Client: Which surface of the target does this binder cover?

Consultant: Mostly the face of a beta sheet and its neighboring loops, on a histidine kinase/HSP90-like ATPase domain-containing protein from Thermobifida.

Client: The target sequence is: MSLHAAHPLHPTQSARARWFPGRPGSISQVRRFIAEELPSHPRQDDAILLTSELATNAIEHTRSGQHGDGFFVTVEHTCTEIVRITVHDSGNRQQTPHVTKPETDDEHGRGLFIVDALADRWGSRKGWHGQETWFEI

The starting minibinder, 91 residues long, is: QRRLEVEFIDRDNIDDVIARSSERVRRVLRRIRRLLRRRPGKIAGVGLFQRGDRVAIVYGIVDEDGDPETRVVVINSDDVERAERELDALQ

Here is the predicted structure of the unmutated complex.
């Protein structure tokens, strides 16, 4: 292998990115990626949970779950203790990410409620060819 | 304040991305384009990542088991020359 894994995205101390196929089997690999990138972070379990929810949303509710498609996950250290994790998906012409309140019996919208509840900050926006949903802890 | 911008690249837009990119980005993307055309399924998940003047290309090389192995190519680094050698060997 001519390239080492885990090269930084930018010449910054800790920005990393990885692509995952848009299928349920990828969730375990996403969790492993976050665990490896945050090995001693006091909120590692929250980061794993929230990233899993965003990845599931990408798989179940966007074109990223279609055959041959996928999503990127990026992990950035924005200052000493704050970490930003972003899921970049292929988007959906019918829906955008939103917070769904618990009184709704829509299982497919429930993932962003957890992000809103647990993240220090979060947001979403359209990117070049898809949508980006991010959170900070 | 600088945002991390990500552009997904596929067969449909790669010519346009190459046309508006720097020469070092073009060196890598032209090789990826050839693989996308000649060996579909060997390259997965191509993205152009940018923050300010810092640029990287992220892609997956699909191994014998069908699992992508991530490559990150930082444009202002020796990654470009290493990526060229690897991508050329995959043609």
């Amino acid at each position: 292998m001519s390239l080492h894994a885990a090269h930084p995205l930018h010449p910054t101390q800790s920005a990393r990115a990885r692509w995952f196929p848009g299928r349920p089997g990828s969730i375990s690999q996403v969790r492993r990626f976050i665990a490896e990138e945050l090995p001693s972070h006091p909120r590692q379990d929250d980061a794993i949970l929230l990233t899993s929810e965003l990845a599931t949303n990408a798989i179940e509710h966007t074109r990223s779950g279609q055959h041959g498609d996928g999503f990127f996950v990026t992990v950035e250290h924005t200052c000493t203790e704050i970490v930003r994790i972003t899921v970049h998906d292929s988007g959906n012409r019918q829906q955008t990410p939103h917070v769904t309140k618990p009184e709704t019996d829509d299982e497919h919208g429930r993932g962003l409620f957890i992000v809103d509840a647990l993240a220090d900050r979060w947001g979403s926006r359209k990117g070049w060819h898809g949508q980006e949903t991010w959170f900070e802890i | 304040q600088r945002r991390l911008e990500v552009e997904f690249i596929d067969r449909d837009n790669i010519d346009d991305v190459i046309a508006r990119s720097s020469e070092r980005v073009r060196r890598v993307l032209r090789r990826i384009r050839r693989l996308l055309r000649r060996r579909p399924g060997k390259i997965a998940g191509v993205g152009l990542f940018q923050r300010g003047d810092r640029v990287a290309i992220v892609y997956g090389i699909v191994d014998e088991d069908g699992d992508p192995e991530t490559r990150v190519v930082v444009i202002n680094s020796d990654d470009v020359e290493r990526a060229e050698r690897e991508l050329d060997a995959l043609q």

What kind of evidence do we have?

Consultant: All structures and mutation effects here come from computation, with no experimental measurement behind them.

Client: How does the binder mutant with p.Glu5Arg, p.Leu7 in place of glutamate (p.Glu7Leu) and p.Val74Asn fare?

Consultant: Predicted binding is improved, and all three mutations carry forward. On the binder's first strand, Arg5 trades a salt bridge with target Arg125 for packing against target Trp128, while Leu7 meets target Trp128 and His129. Asn74, on the fourth strand, only grazes the target. The added packing may help, but no mutation is isolated.

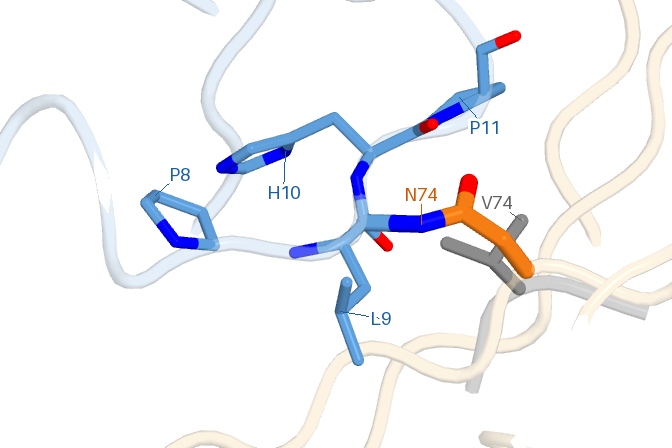
The p.Val74Asn site, with the old side chain gray, the new one orange, and target Pro8, Leu9, His10 and Pro11 blue. Each close-up shows one of several predicted models, with close polar atoms joined by dashes; the discussion ignores those that don't recur across predictions.

Client: What about adding p.Arg3Pro and p.Gly60Ala?

Consultant: The pair is predicted to boost binding greatly, giving the best design so far. Pro3 removes a positive loop charge near target Arg84 and Arg125, and Ala60 adds a third-strand methyl against target Trp19. The binder shifts and gains hydrogen bonds to target Glu132 and Trp19. Less repulsion, better packing or both could be responsible.

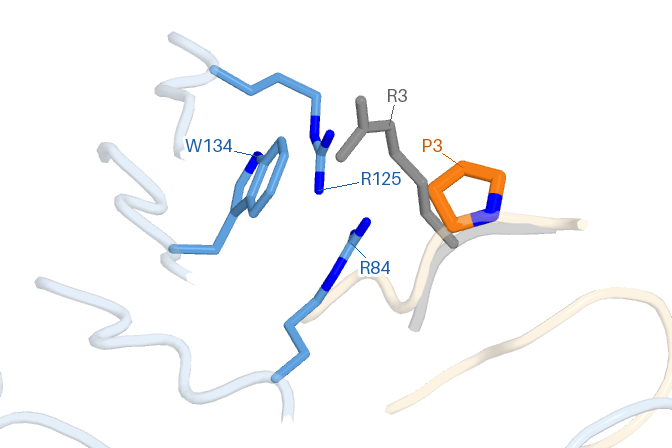
The p.Arg3Pro site with target Arg84, Arg125 and Trp134.

Client: And p.Gly45Leu with p.Thr70Ile?

Consultant: They are predicted to be severely damaging, so neither stays. Binder Gly45 lies beside target Trp19, and binder Thr70 hydrogen-bonds to that residue's backbone. The mutant has no reliable placement, perhaps because leucine crowds the ring or isoleucine lacks the hydroxyl.

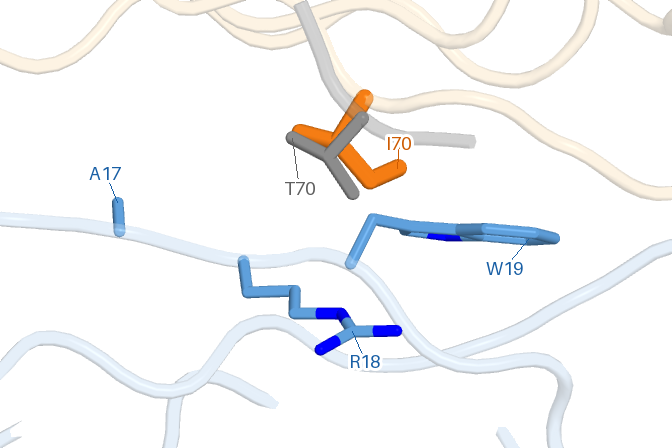
The p.Thr70Ile site with target Ala17, Arg18 and Trp19.

Client: What does p.Leu7Glu do?

Consultant: This return to glutamate is predicted to be beneficial and is kept. Either side chain rests against target His129, but binder Phe8 now forms a backbone hydrogen bond with that histidine, and binder Leu4 reaches target His88. The benefit may therefore be indirect.

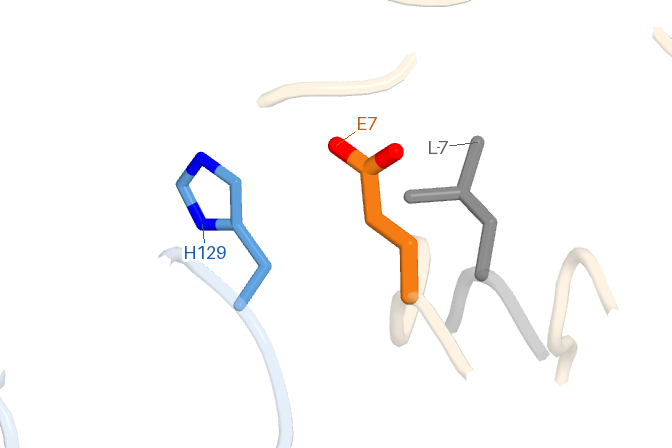
The p.Leu7Glu site with target His129.

Client: How about p.Ala60Leu and p.Pro68Tyr?

Consultant: Predicted binding is sharply reduced. In the best design so far, Ala60 touches target Trp19, and Pro68 touches target Trp19 and Pro21. With both enlarged, no convincing complex emerges, which suggests crowding.

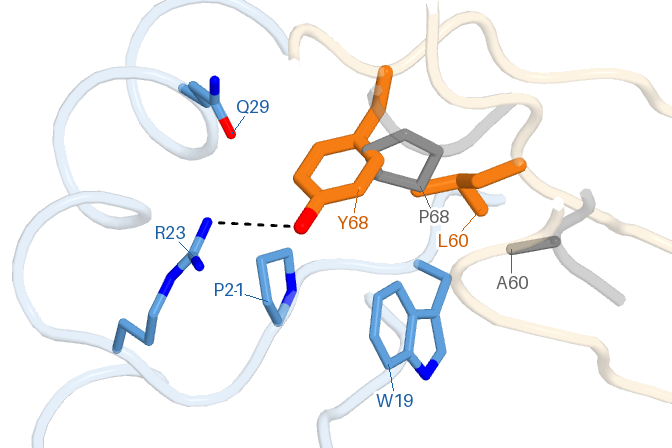
The p.Pro68Tyr and p.Ala60Leu sites with target Trp19 and Pro21.

Client: And p.Ala60Val alone?

Consultant: It is predicted to be highly deleterious. Alanine fits against target Trp19, whereas valine leaves the binder without a dependable position. There seems to be room for a methyl but not for a branched side chain.

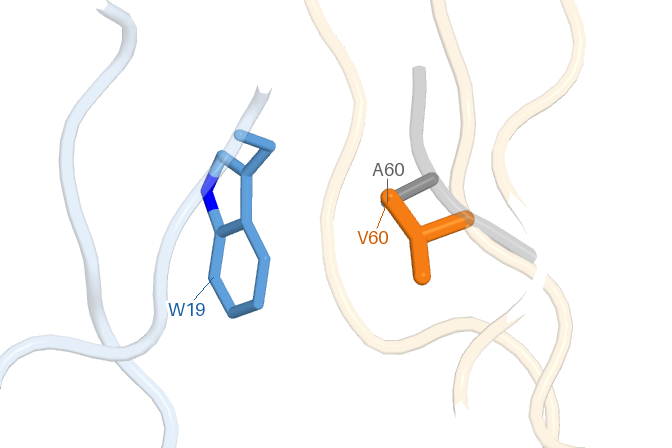
The p.Ala60Val site with target Trp19.

Client: What happens with p.Ala44Phe?

Consultant: Predicted binding is essentially unchanged, so alanine stays. On the second strand, Phe44 keeps the contact with target Trp19 and adds target Gly68. Packing lost elsewhere, on target His88 and Phe71, may offset that gain.

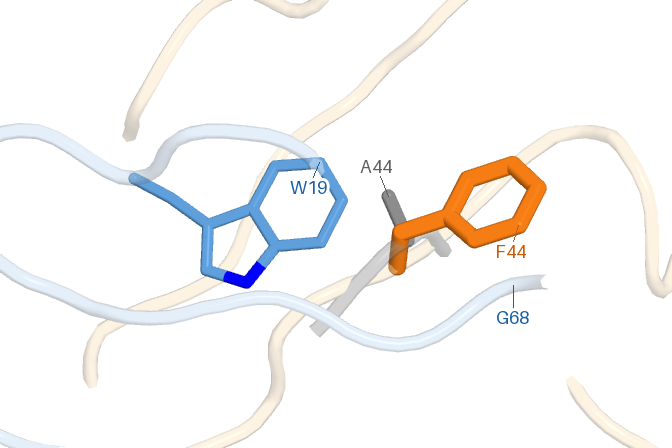
The p.Ala44Phe site with target Trp19 and Gly68.

Client: What of p.Phe8Lys, p.Gly47His and p.Arg54Trp?

Consultant: Together they are predicted to diminish binding greatly. Binder Phe8 normally nestles among target Phe71, Phe72, His88, Asp89 and Ser90, while binder Gly47 skims target Phe72 and binder Arg54 has no steady partner. The mutant cannot be placed with confidence. Swapping a well-packed ring for a charge is a plausible cause, though not an isolated one.

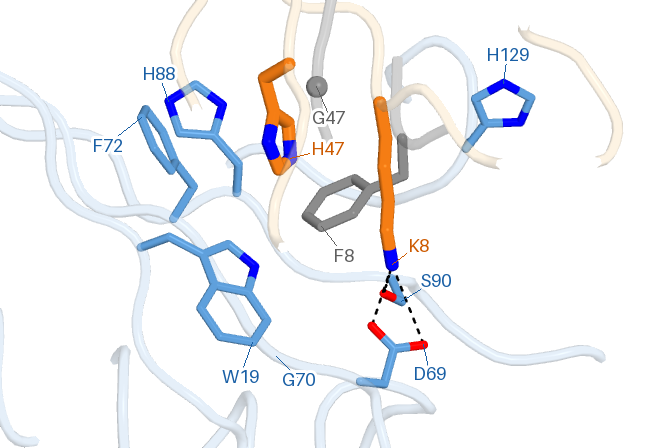
The p.Phe8Lys and p.Gly47His sites with target Trp19, Phe72, His88 and Ser90.

Client: How do p.Arg5Trp and p.Ala60Gly fare?

Consultant: They are predicted to be very damaging. Trp5 lies against target Arg125, as arginine does, but Gly60 loses target Trp19. The binder moves, and its Phe8 loses the backbone bond to target His129. Either mutation could contribute.

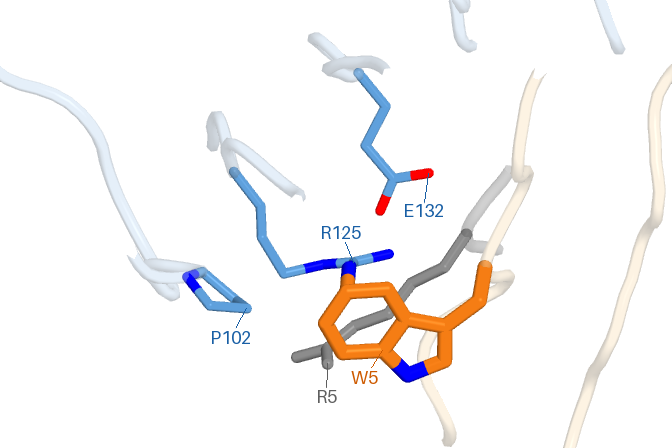
The p.Arg5Trp site with target Pro102, Arg125 and Glu132.

Client: And p.Val6Leu, p.Glu7Phe and p.Phe8Met?

Consultant: Predicted binding is reduced. In a shifted complex, Leu6 gains target Phe72 and a backbone hydrogen bond to target Glu132. However, Phe7 leaves target His129, and Met8 retains only target Phe72. The losses along this strand apparently outweigh the gains.

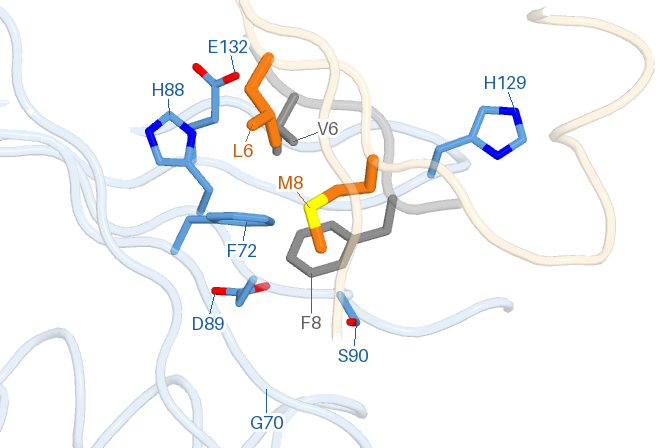
The p.Phe8Met and p.Val6Leu sites with target Phe72, His88, His129 and Glu132.

Client: What about p.Phe49Tyr, p.Ala56Pro and p.Val72Ile?

Consultant: This mutant is predicted to be strongly deleterious. Binder Phe49 ordinarily sits against target Phe72 and His88, while the other two positions make little contact. No trustworthy arrangement remains. A poorly accommodated hydroxyl, or proline disrupting the third strand, might explain it.

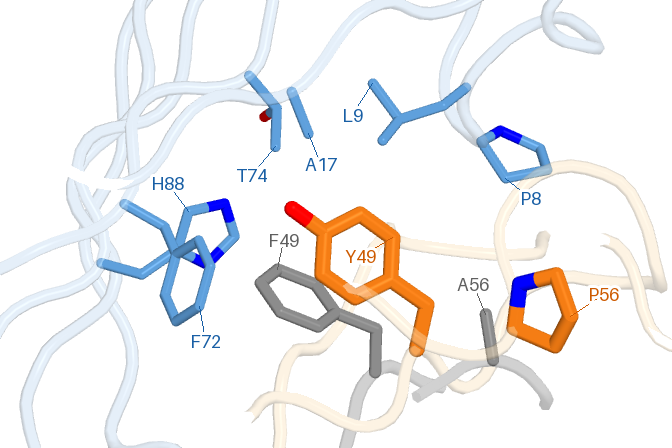
The p.Phe49Tyr and p.Ala56Pro sites with target Phe72, Thr74 and His88.

Client: What comes of p.Leu4Ile with p.Asn74Arg?

Consultant: They are predicted to be neutral and are not kept. In the binder's loop, Ile4 still meets target His88 and exchanges target Thr74 for Glu76. Binder position 74 has no stable contact either way.

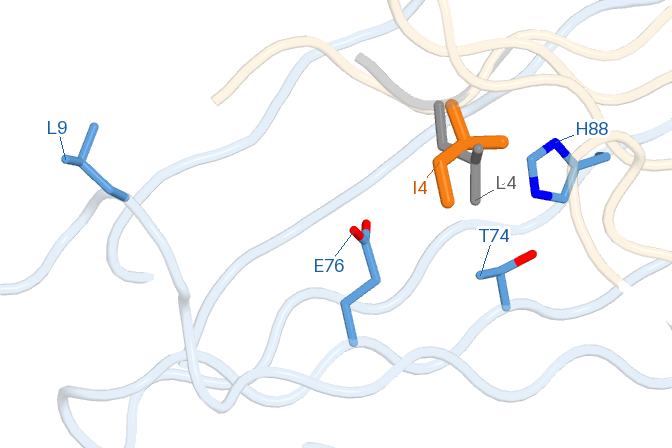
The p.Leu4Ile site with target Thr74, Glu76 and His88.

Client: And p.Val58Tyr with p.Val72Ile?

Consultant: Predicted binding is greatly reduced. Tyr58 keeps target Phe72 and reaches target Ala17, which binder residue 72 no longer brushes. The binder shifts and loses its backbone bond to target His129, possibly displaced by the larger ring.

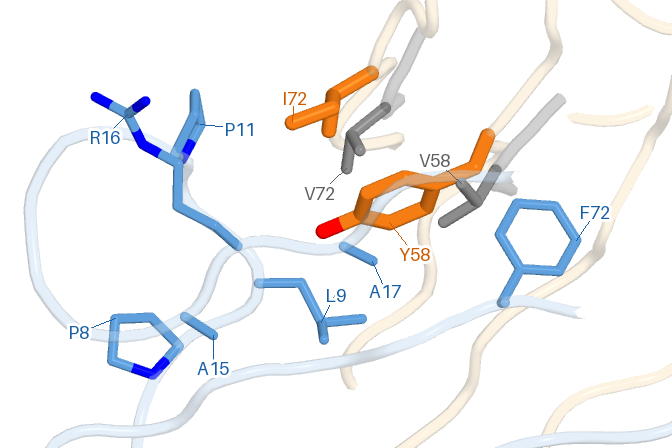
The p.Val58Tyr and p.Val72Ile sites with target Ala17 and Phe72.

Client: How about p.Pro3Ala, p.Glu7Asp and p.Ala56Val?

Consultant: They are predicted to diminish binding markedly. Ala3 and Val56 make no lasting contact, while Asp7 adds hydrogen bonds to the backbone of target Trp128 and His129. As the binder repositions, its Leu4 and Val6 both leave target His88. The new bonds seemingly cannot replace that packing.

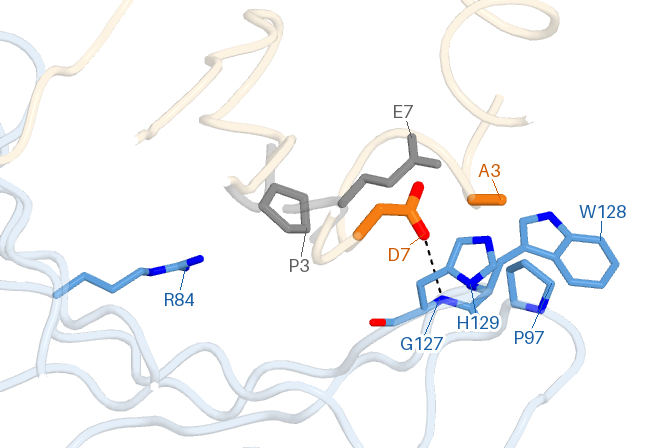
The p.Glu7Asp and p.Pro3Ala sites with target Arg84, Trp128 and His129.

Client: What does p.Phe8Val do by itself?

Consultant: It is predicted to be severely damaging. Valine only grazes target Asp89, Ser90 and His129, losing the close packing and the backbone bond, and the binder slips. This site appears to need the reach and broad face of a ring.

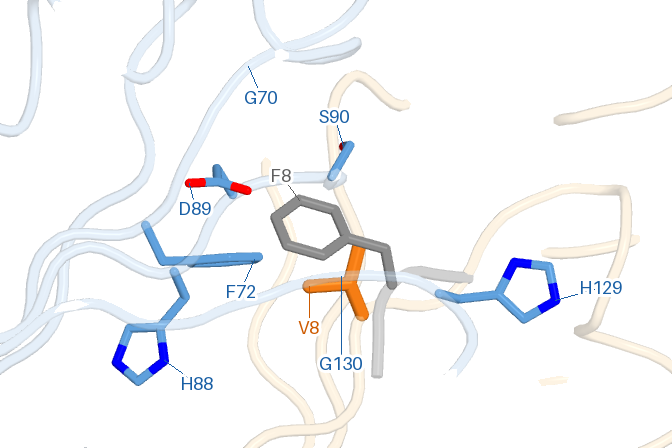
The p.Phe8Val site with target Phe72, His88, Asp89, Ser90 and His129.

Client: And p.Leu4Ile, p.Arg5Ala and p.Asn74Phe?

Consultant: Predicted binding is much reduced. The binder shifts, with Ile4 moving from target Thr74 and His88 to Glu76. Ala5 scarcely reaches target Arg125, and Phe74 merely brushes target Ala15. Since Ile4 is tolerated in another mutant, the other two mutations are likelier causes.

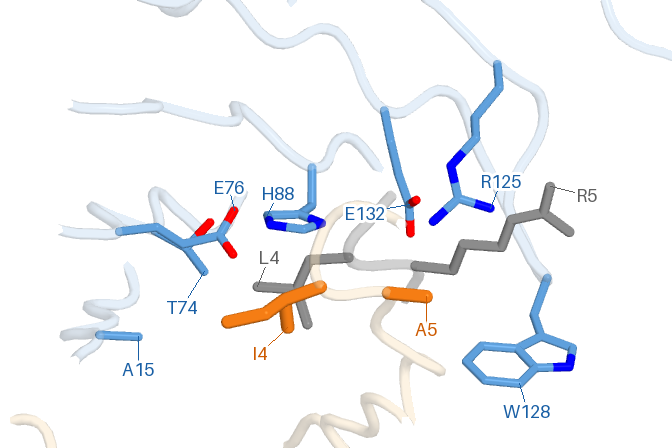
The p.Leu4Ile and p.Arg5Ala sites with target Thr74, Glu76, His88 and Arg125.

Client: What about p.Pro3Val and p.Glu7Ser?

Consultant: They are predicted to be advantageous, and both join the best design so far. Where proline hardly meets target Arg84, Val3 settles against target Glu132 and Trp134. Ser7 has less contact with target His129, and binder Arg2 gains a backbone hydrogen bond to target Arg84. Valine's nonpolar packing may help, but the pair shares the credit.

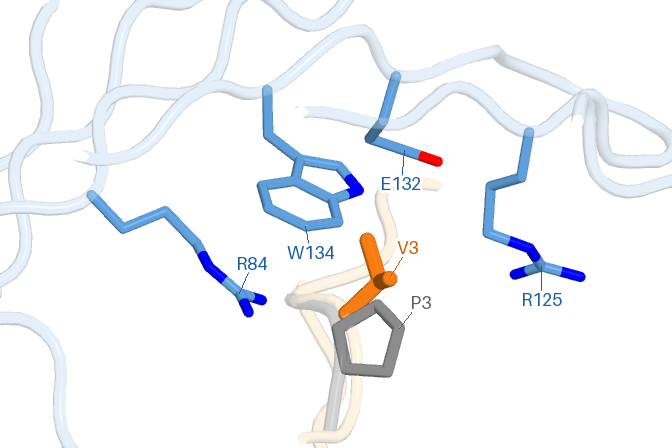
The p.Pro3Val site with target Arg84, Glu132 and Trp134.

Client: And p.Arg5Ala alone?

Consultant: It is predicted to diminish binding sharply. Binder Arg5 lies against target Arg125 despite their like charges, and alanine loses nearly all that contact. Arginines can stack, so packing may matter more here than repulsion.

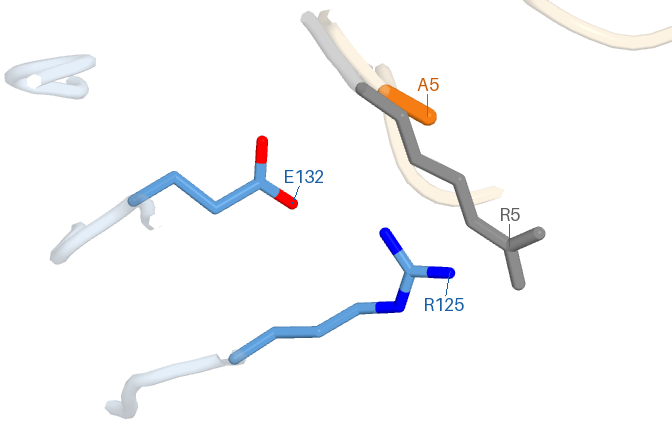
The p.Arg5Ala site with target Arg125 and Glu132.

Client: Which design ranks highest overall?

Consultant: The one carrying p.Arg3Val, p.Glu5Arg, p.Glu7Ser, p.Gly60Ala and p.Val74Asn relative to the start, with greatly improved predicted binding. Its sequence is: QRVLRVSFIDRDNIDDVIARSSERVRRVLRRIRRLLRRRPGKIAGVGLFQRGDRVAIVYAIVDEDGDPETRVVNINSDDVERAERELDALQ

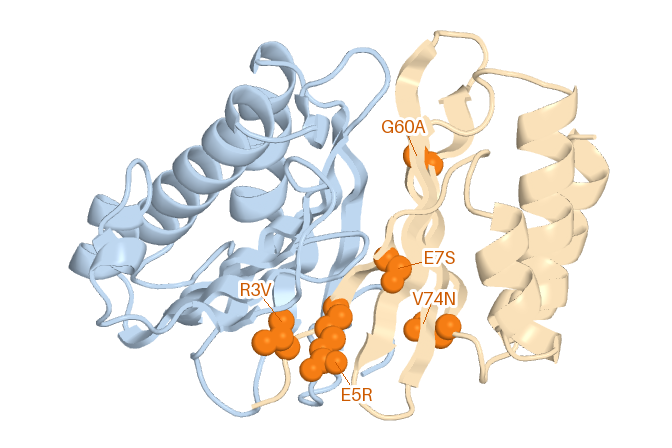
The whole final complex, with the target pale blue, the binder pale orange and side chains that differ from the start as orange spheres.

Client: So what does this target want from a binder?

Consultant: The predictions favor a hydrophobic patch over target Phe72 and His88, built from binder Leu4, Val6, Phe8, Phe49 and Val58. The evidence is clearest for aromatic Phe8, whose backbone also pairs with target His129. Against target Trp19, they favor a small Ala60, accompanied by binder Pro68 and the hydrogen-bonding Thr70. Near the binder's N-terminus, they favor a long Arg5 beside target Arg125 and, less certainly, an uncharged Val3 and a polar residue at position 7.

Binder position 44 tolerates a ring, but the predictions argue against enlarging Ala60 or shrinking Phe8 or Arg5. Combined mutants also caution against bulk at binder positions 45, 47, 58 and 68, proline in the third strand, and hydrogen bonds gained at the expense of central packing.